# Nanobody mutations against a SpoVT-AbrB domain-containing protein

Target, SpoVT-AbrB domain-containing protein: MKATGIVRRIDDLGRVVIPKEIRRTLRIREGDPLEIFVDREGEVILKKYSPIGELGDFAKEYADSLYEATGHIACIADRDVIIAVSGASKKEYLNKPIWSSIEQAMAERKTVQLKAGEGKPDEDEEHVKLTSQVAAPIIAEGDPIGAVILMSKDPNVKMGDLELKLVETAAGFLAKQMEQ

Starting nanobody, numbered sequentially along the chain: EVQLVESGGGLVQPGGSLRLSCAASGFPFFFALMSWVRQAPGKGLEWIGRIILDEVLDYNPSLKSLVTISRDNSKNTLYLQMNSLRAEDTATYYCAKGKNAGGDGPSYLSALDYWGQGTTVTVSS

Predicted complex (target, then binder):
């Protein structure tokens, strides 16, 4: 726990402002769900809520199945980080920030397809820019909660209609799991 | 552990129909690449078709008019519907889980890494 030195007053409706700099640093956006905890010491703790994170170990199993079925690197992301990877190094992908194609898929609420080298040069890490990929957003009740990604570092591999269908159908399946 | 259990085989008359089932467990069934394969007595393995997610990727062209592959995700079950059966369709029918959805027909069998025990279909009067 880090001290910020910031003090805020609660108002008569029970509201307290989270400072803009803290929101930016923690990537808390307008409309983001926060889970409220009360610990045994009487402290109120706010945590970012990740609906797709509820899948836990199942996200790993889904990524493994997609990798086994396609031979392509498979990732599942929440709104902020990669939560599962198969077919590539966990150190390279797991818990790393989402990259440009994932952000675009969620923001536009549609599947994004990129060829190797088409990523944003100033925002994406080099190993992500060198992949061809398809990313489909997971949309639950109208809200983007994550993404499904297939990708390849092999320049001879082209992501085609099969890969597009796979990510879109898998994202739809996961969305329905979360709406229950 | 991956388990695949076929059922629904038996004796059927020529021209008849039969639906085989494959109960699956131990893996995320919906995302898996699933196949049907058959082996007639004294013959080699013959692939029938492959399904991933909710769509059939392909059928063996020589069998396409006779078979339909489907699945029920609520029961983790893969199906093979066979119609207008002939004596030459007498075989043991296997459910299998594979990898690498790409490739062509000849390579499909080598990509299958988990097999059921098979169910026998006999087409005879």
């Amino acid at each position: 726990m880090k001290a910020t030195g910031i003090v805020r007053r609660i108002d008569d409706l029970g509201r307290v402002v989270i400072p803009k700099e803290i929101r930016r640093t923690l990537r808390i956006r307008e409309g983001d769900p926060l889970e409220i905890f009360v610990d045994r010491e009487g402290e109120v703790i706010l945590k970012k809520y990740s609906p797709i994170g509820e899948l836990g170990d199942f996200a790993k199993e889904y990524a493994d199945s997609l990798y086994e079925a396609t031979g392509h690197i498979a990732c599942i992301a929440d709104r902020d980080v990669i939560i599962a990877v198969s077919g590539a190094s966990k150190k390279e992908y797991l818990n790393k920030p989402i990259w440009s194609s994932i952000e675009q898929a969620m923001a536009e609420r549609k599947t994004v397809q990129l060829k190797a080298g088409e990523g944003k040069p100033d925002e994406d890490e080099e190993h992500v820019k060198l992949t061809s990929q398809v990313a489909a957003p997971i949309i639950a009740e109208g809200d983007p909660i994550g993404a499904v990604i297939l990708m390849s570092k092999d320049p001879n591999v082209k992501m085609g209609d099969l890969e597009l269908k796979l990510v879109e159908t898998a994202a739809g399946f996961l969305a329905k799991q979360m709406e229950q | 552990e991956v388990q695949l259990v076929e059922s629904g085989g038996g004796l059927v008359q020529p021209g008849g129909s039969l639906r085989l089932s494959c109960a699956a467990s131990g893996f995320p069934f919906f995302f898996a690449l699933m196949s049907w394969v058959r082996q007639a007595p004294g013959k080699g393995l013959e692939w029938i078709g492959r399904i991933i997610l909710d769509e059939v990727l392909d059928y063996n062209p020589s069998l396409k008019s006779l078979v339909t592959i489907s699945r029920d995700n609520s029961k983790n079950t893969l199906y093979l519907q066979m119609n207008s059966l002939r004596a030459e369709d007498t075989a043991t029918y296997y459910c299998a889980k594979g990898k690498n959805a790409g490739g062509d027909g000849p390579s499909y069998l080598s990509a299958l890494d988990y097999w059921g025990q098979g169910t026998t279909v006999t087409v005879s009067s």

All structures and binding outcomes here are computed predictions, not measurements.

## CDR1 and its neighbouring loops

Trial 1 makes P28I in CDR1, and predicted binding improves. Proline and isoleucine both rest against the target's Glu61, Tyr62 and Ser65, so the contacts alone do not explain the gain. Isoleucine may fit this helical surface better, or free the loop from proline's backbone constraint. P28I becomes the baseline.

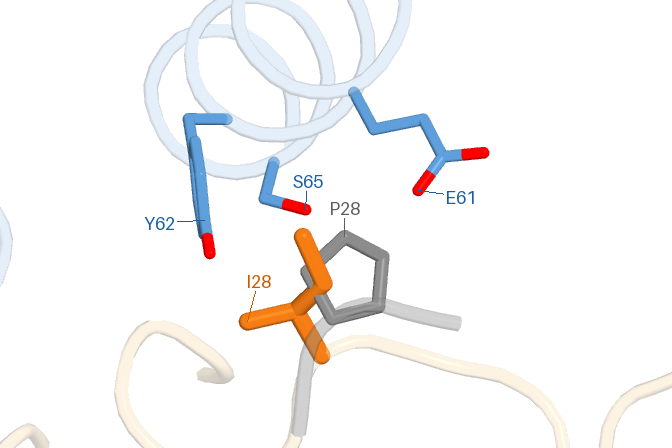
P28I beside target Glu61, Tyr62 and Ser65, with the old side chain gray, the new one orange and target residues blue. Throughout, dashed lines are the polar contacts of just the one model drawn; the discussion ignores those that don't recur across predictions.

Trial 2 pairs L57V in CDR2 with N100Y in CDR3, and predicted affinity is similar to the baseline's. The shorter Val57 lets go of target Leu162, while Tyr100 keeps the backbone hydrogen bond to target Glu68 and lies against Thr70 and Gly71. Binder Ile28 also loses target Ser65, and binder Ala101 loses its backbone bond to Ala69. Gains and losses may cancel, and neither mutation is kept.

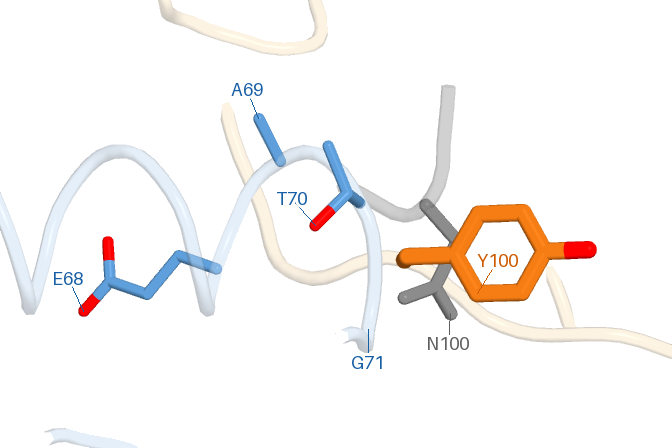
N100Y with target Glu68, Ala69, Thr70 and Gly71.

When I28N and A101Q are applied in trial 3, binding is expected to weaken sharply. The variant cannot be placed reliably on the target. Polar asparagine may be a poor substitute for isoleucine against target Tyr62, but the larger glutamine could also disturb CDR3 where its backbone bonds to target Ala69. The baseline stands.

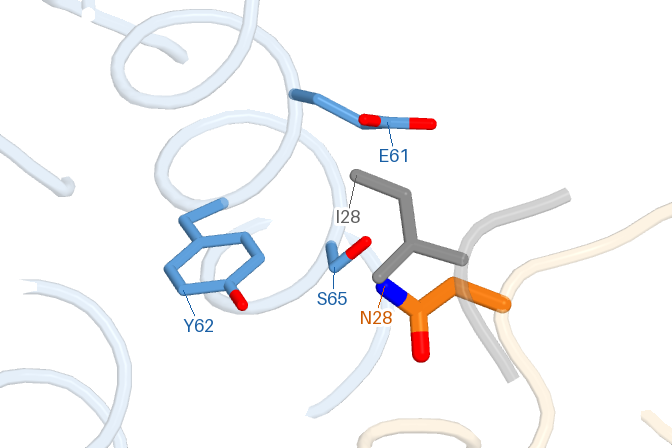
I28N with target Glu61, Tyr62 and Ser65.

In trial 4, the F31L variant is predicted to engage the target more strongly than the baseline does. In the baseline, Phe31 of CDR1 touches target Leu66 and Ala170; leucine keeps both and adds Tyr62 and Ser65. Binder Phe30 also reaches Tyr62, binder Ile52 meets target Ala69, and binder Asn100 replaces Ala101 in bonding to the Ala69 backbone. A smaller, more flexible hydrophobic side chain probably settles better between the target's helices. F31L joins the baseline.

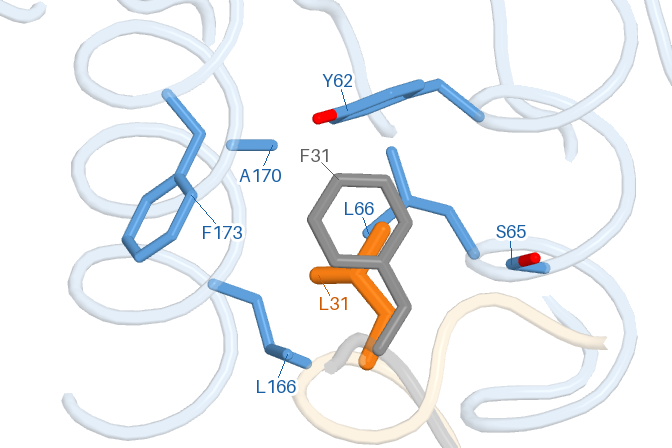
F31L among target Tyr62, Ser65, Leu66, Leu166, Ala170 and Phe173.

Modelled binding after L33F, in trial 5, deteriorates greatly. This CDR1 position keeps its contact with target Ala69 and gains Leu162. However, binder Ile52 loses Ala69, and binder Asn100 trades its existing hydrogen bonds to Glu68 and Ala69 for a backbone-to-backbone bond with Ala69. The ring seems to gain its extra reach by crowding its neighbours, and Leu33 stays.

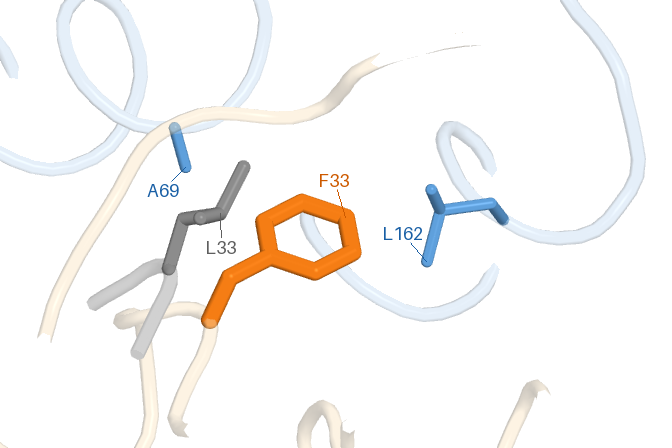
L33F beside target Ala69 and Leu162.

Trial 6 makes I28P, and predicted binding suffers. The binder's proline meets the same target residues as isoleucine: Glu61, Tyr62 and Ser65. The preference from trial 1 thus holds with Leu31 present, and Ile28 stays.

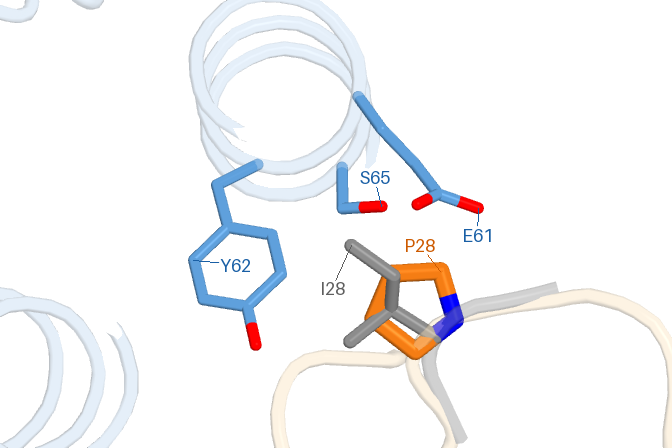
I28P against target Glu61, Tyr62 and Ser65.

## Around target Glu61 and Glu68

Trial 7 tests K97D in CDR3, and predicted affinity is far lower than the baseline's. Lys97 forms a salt bridge with target Glu68, whereas aspartate finds no lasting partner. Reversing the charge removes that attraction and probably adds repulsion, so the baseline keeps lysine.

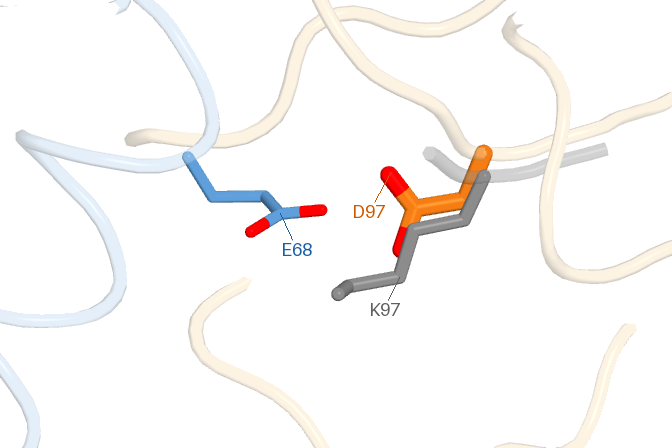
K97D with target Glu68.

When I28K and N100L are applied in trial 8, the hold on the target is expected to weaken greatly. Lys28 exchanges isoleucine's packing for a salt bridge with target Glu61. Leu100 loses the backbone bond to target Glu68, bonds to Ala69 through its own backbone, and touches Thr70, Leu162 and Glu163.

The whole binder shifts: its Asp54 pairs with target Lys176, but its Phe30 leaves Tyr62 and Thr169, and its Leu31 leaves Leu66. The new salt bridges apparently cannot make up for the disrupted packing. Neither mutation can be blamed alone, and both are dropped.

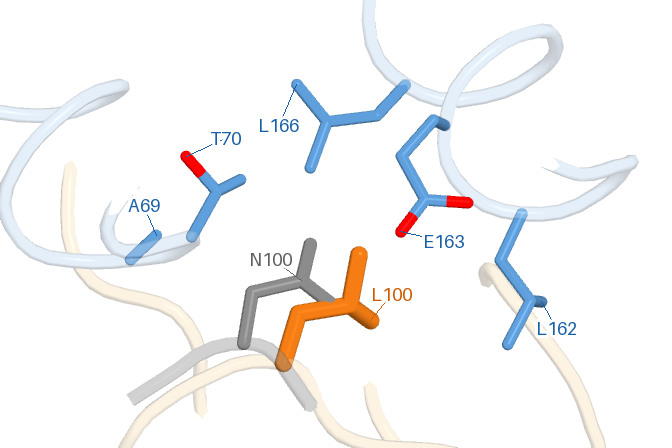
N100L near target Ala69, Thr70, Leu162, Glu163 and Leu166, with the old binder overlaid on the new pose.

## CDR1 across the target helices

In trial 9, the F30K variant is predicted to engage the target far less strongly than the baseline does. Phe30 lies against target Tyr62, Thr169 and Phe173, and with lysine no dependable binding pose emerges. A charge is probably costly to bury in this largely aromatic patch. The baseline is unchanged.

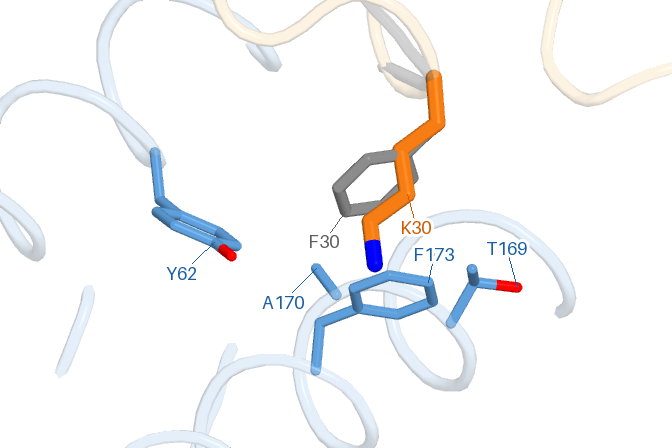
F30K overlaid on the earlier pose, with target Tyr62, Thr169, Ala170 and Phe173.

Computed binding after F30V and K99R, in trial 10, improves. Val30 gives up target Tyr62 but holds Thr169 and Phe173, and binder Leu31 now reaches Thr169 too. In CDR3, Arg99 only grazes target Glu68, as lysine does. The compact valine may leave Leu31 more room, although the effects of the two mutations cannot be separated. Both enter the baseline.

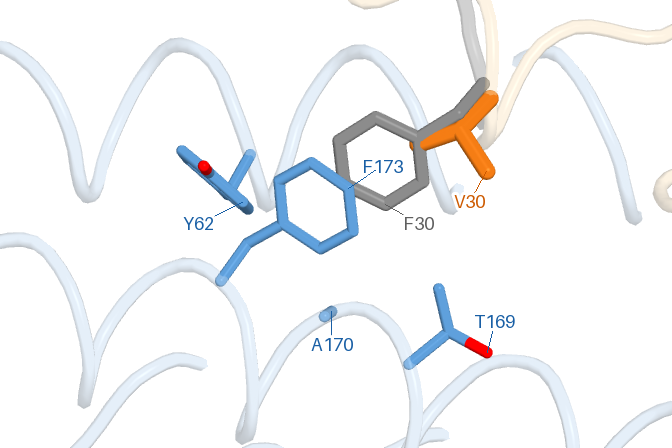
F30V with target Tyr62, Thr169, Ala170 and Phe173.

Trial 11 makes A32I, and predicted binding suffers badly. Ala32 hardly reaches target Ala69, while isoleucine presses on Ser65 and Glu68. Binder Leu33 and Ile52 both lose Ala69, and binder Asn100 loses its hydrogen bond to that residue. The added bulk may prop the loops away from the helix, and Ala32 stays.

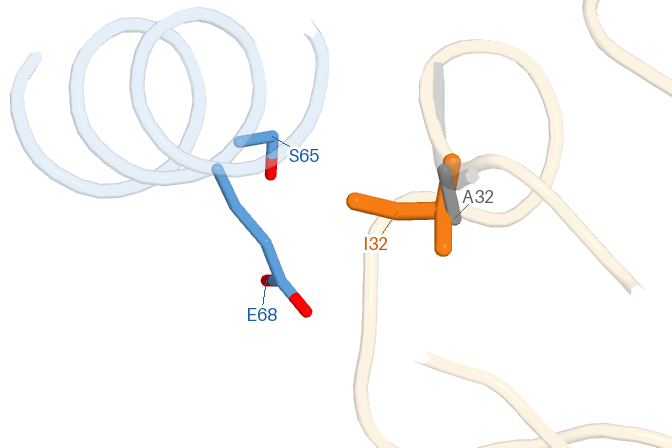
A32I beside target Ser65 and Glu68.

## CDR2 and the helix around target Leu166

Trial 12 combines L57W with N100L, and predicted affinity is lower than the baseline's. Trp57 makes fuller contact with target Leu162 than leucine does. Leu100 bonds to the backbone of target Ala69 but lacks asparagine's packing and its backbone bond to Glu68. Binder Ile28 gains a hydrogen bond to target Ser65, while binder Leu33 and Ile52 lose Ala69. The losses around Ala69 may outweigh the gains, and neither mutation is kept.

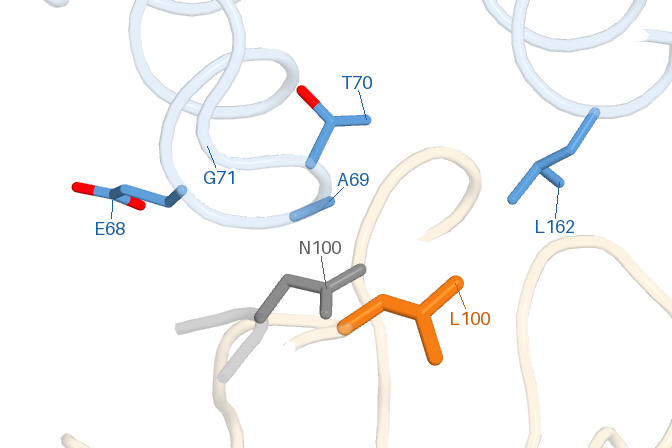
N100L with target Glu68, Ala69, Thr70, Gly71 and Leu162.

When L53D is applied in trial 13, binding is expected to weaken severely. Leu53 in CDR2 covers target Lys165, Leu166 and Thr169, and the aspartate variant has no reliable placement. Despite the nearby lysine, this site seems to need a nonpolar surface more than an opposite charge. Leu53 stays.

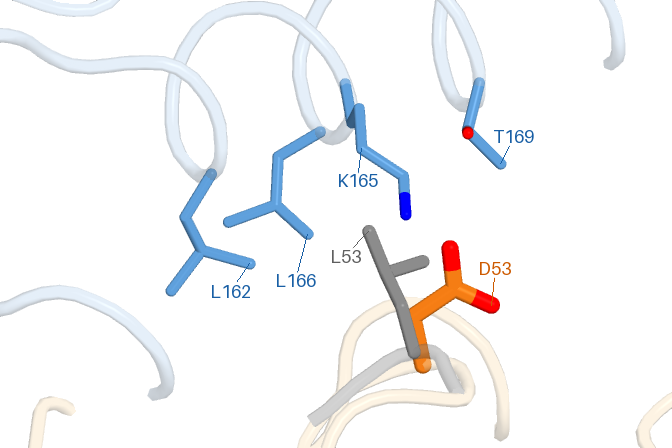
L53D overlaid on the earlier pose, with target Leu162, Lys165, Leu166 and Thr169.

## CDR1 around target Tyr62

In trial 14, the I28P variant is predicted to engage the target less strongly than the baseline does. Position 28 again keeps target Glu61, Tyr62 and Ser65. Further away, binder Leu33 and Ile52 lose target Ala69, and CDR3 rearranges its hydrogen bonds to that residue. Proline may alter how the loops sit, though trial 6 shows a drop without such changes. Ile28 is retained.

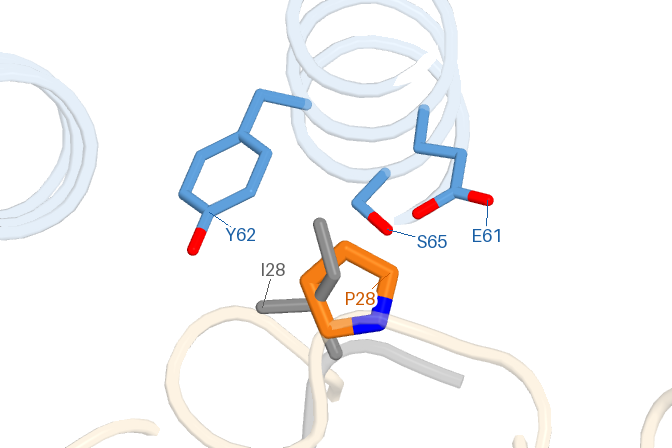
I28P next to target Glu61, Tyr62 and Ser65.

Modelled binding after L31V, in trial 15, deteriorates. Valine keeps target Ser65, Leu66 and Ala170 and adds Leu166, but loses Tyr62 and Thr169. Binder Val30 loses Thr169 as well. Taken with trial 4, this suggests a site for which phenylalanine is too bulky and valine too short. Leu31 stays.

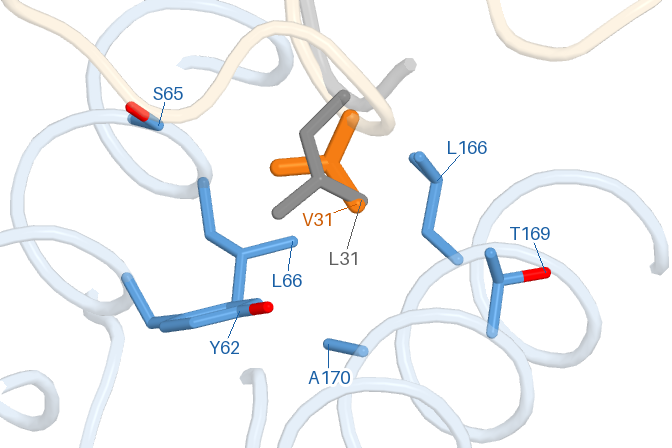
L31V among target Tyr62, Ser65, Leu66, Leu166, Thr169 and Ala170.

Trial 16 makes V30H, and predicted binding suffers. Histidine keeps target Phe173 and reaches Tyr62 but gives up Thr169, while binder Ile52 loses target Ala69. As with lysine, a more polar side chain appears less suited to this patch, and Val30 remains.

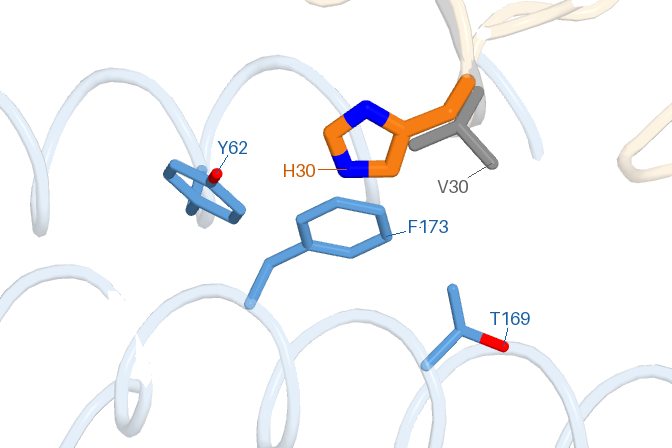
V30H with target Tyr62, Thr169 and Phe173.

Trial 17 pairs F27H with L31Q, and predicted affinity is far below the baseline's. The variant's pose is too uncertain to assign contacts. In the baseline, Phe27 only brushes target Glu61, whereas Leu31 nestles among target Tyr62, Ser65, Leu66, Thr169 and Ala170. Burying a polar amide there is a plausible cause, but F27H could also change the loop's shape. Both are dropped.

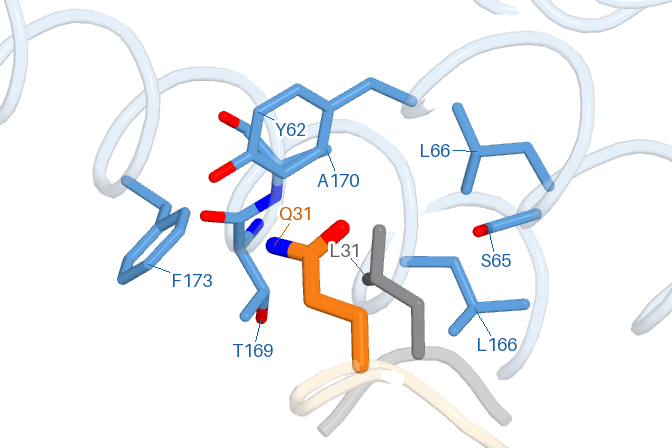
L31Q with target Tyr62, Ser65, Leu66, Leu166, Thr169, Ala170 and Phe173.

## CDR2 between target Ala69 and Leu162

When I52Y is applied in trial 18, binding is expected to weaken greatly. Ile52 bridges the target's helices through Ala69, Leu162 and Leu166, and the tyrosine variant yields no trustworthy pose. Its long ring and hydroxyl may not fit this nonpolar space. Ile52 stays.

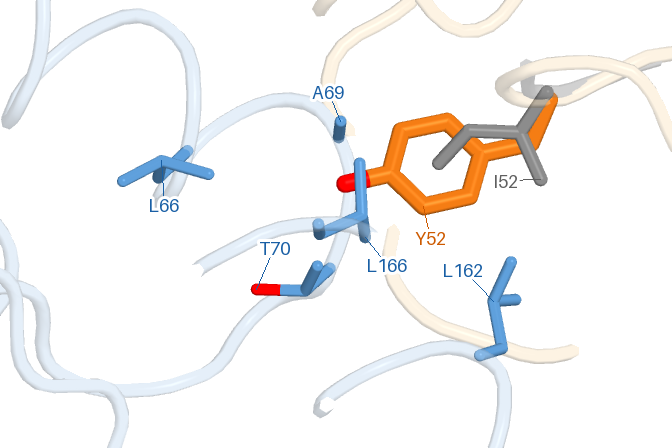
I52Y overlaid on the earlier pose, with target Leu66, Ala69, Thr70, Leu162 and Leu166.

## The whole interface

The best design carries P28I, F30V, F31L and K99R. It is predicted to bind far better than the starting nanobody, and its interface is modelled with confidence.

Final sequence: EVQLVESGGGLVQPGGSLRLSCAASGFIFVLALMSWVRQAPGKGLEWIGRIILDEVLDYNPSLKSLVTISRDNSKNTLYLQMNSLRAEDTATYYCAKGRNAGGDGPSYLSALDYWGQGTTVTVSS

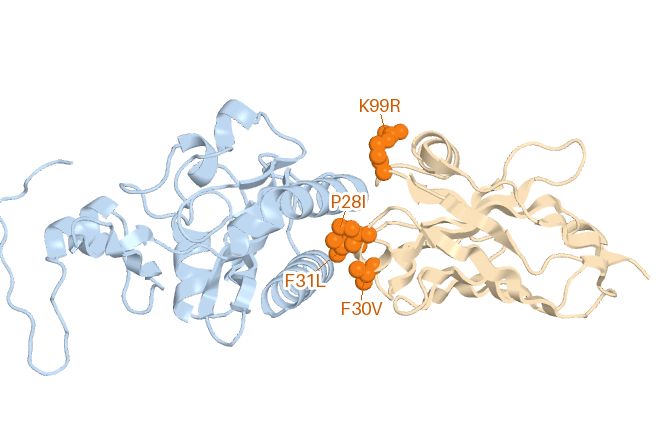
The final complex, with the target pale blue, the binder pale orange and the side chains that differ from the start as orange spheres.

The predictions favor a binder that lays modestly sized aliphatic side chains across two target helices. In CDR1, that means Ile28 against target Glu61, Tyr62 and Ser65, a nonpolar residue such as Val30 against Thr169 and Phe173, and Leu31 between the helices. A small Ala32 appears to let binder Leu33 and Ile52 close onto target Ala69, while Ile52 and Leu53 of CDR2 cover the surface around target Leu166.

The favored polar contacts come from CDR3: a positive Lys97 for target Glu68, and hydrogen bonds from Asn100 to the backbone of target Glu68 and Ala69. Tyrosine at binder position 100 is tolerated, at least alongside L57V.

The predictions argue against proline at binder position 28, charged or polar residues at 30 and 53, a negative charge at 97, and extra bulk at 32, 33 or 52. Polar residues at 28 and 31 and leucine at 100 also look unfavorable, though they appear only in paired mutations. A new contact tends not to help when it displaces the packing already around it.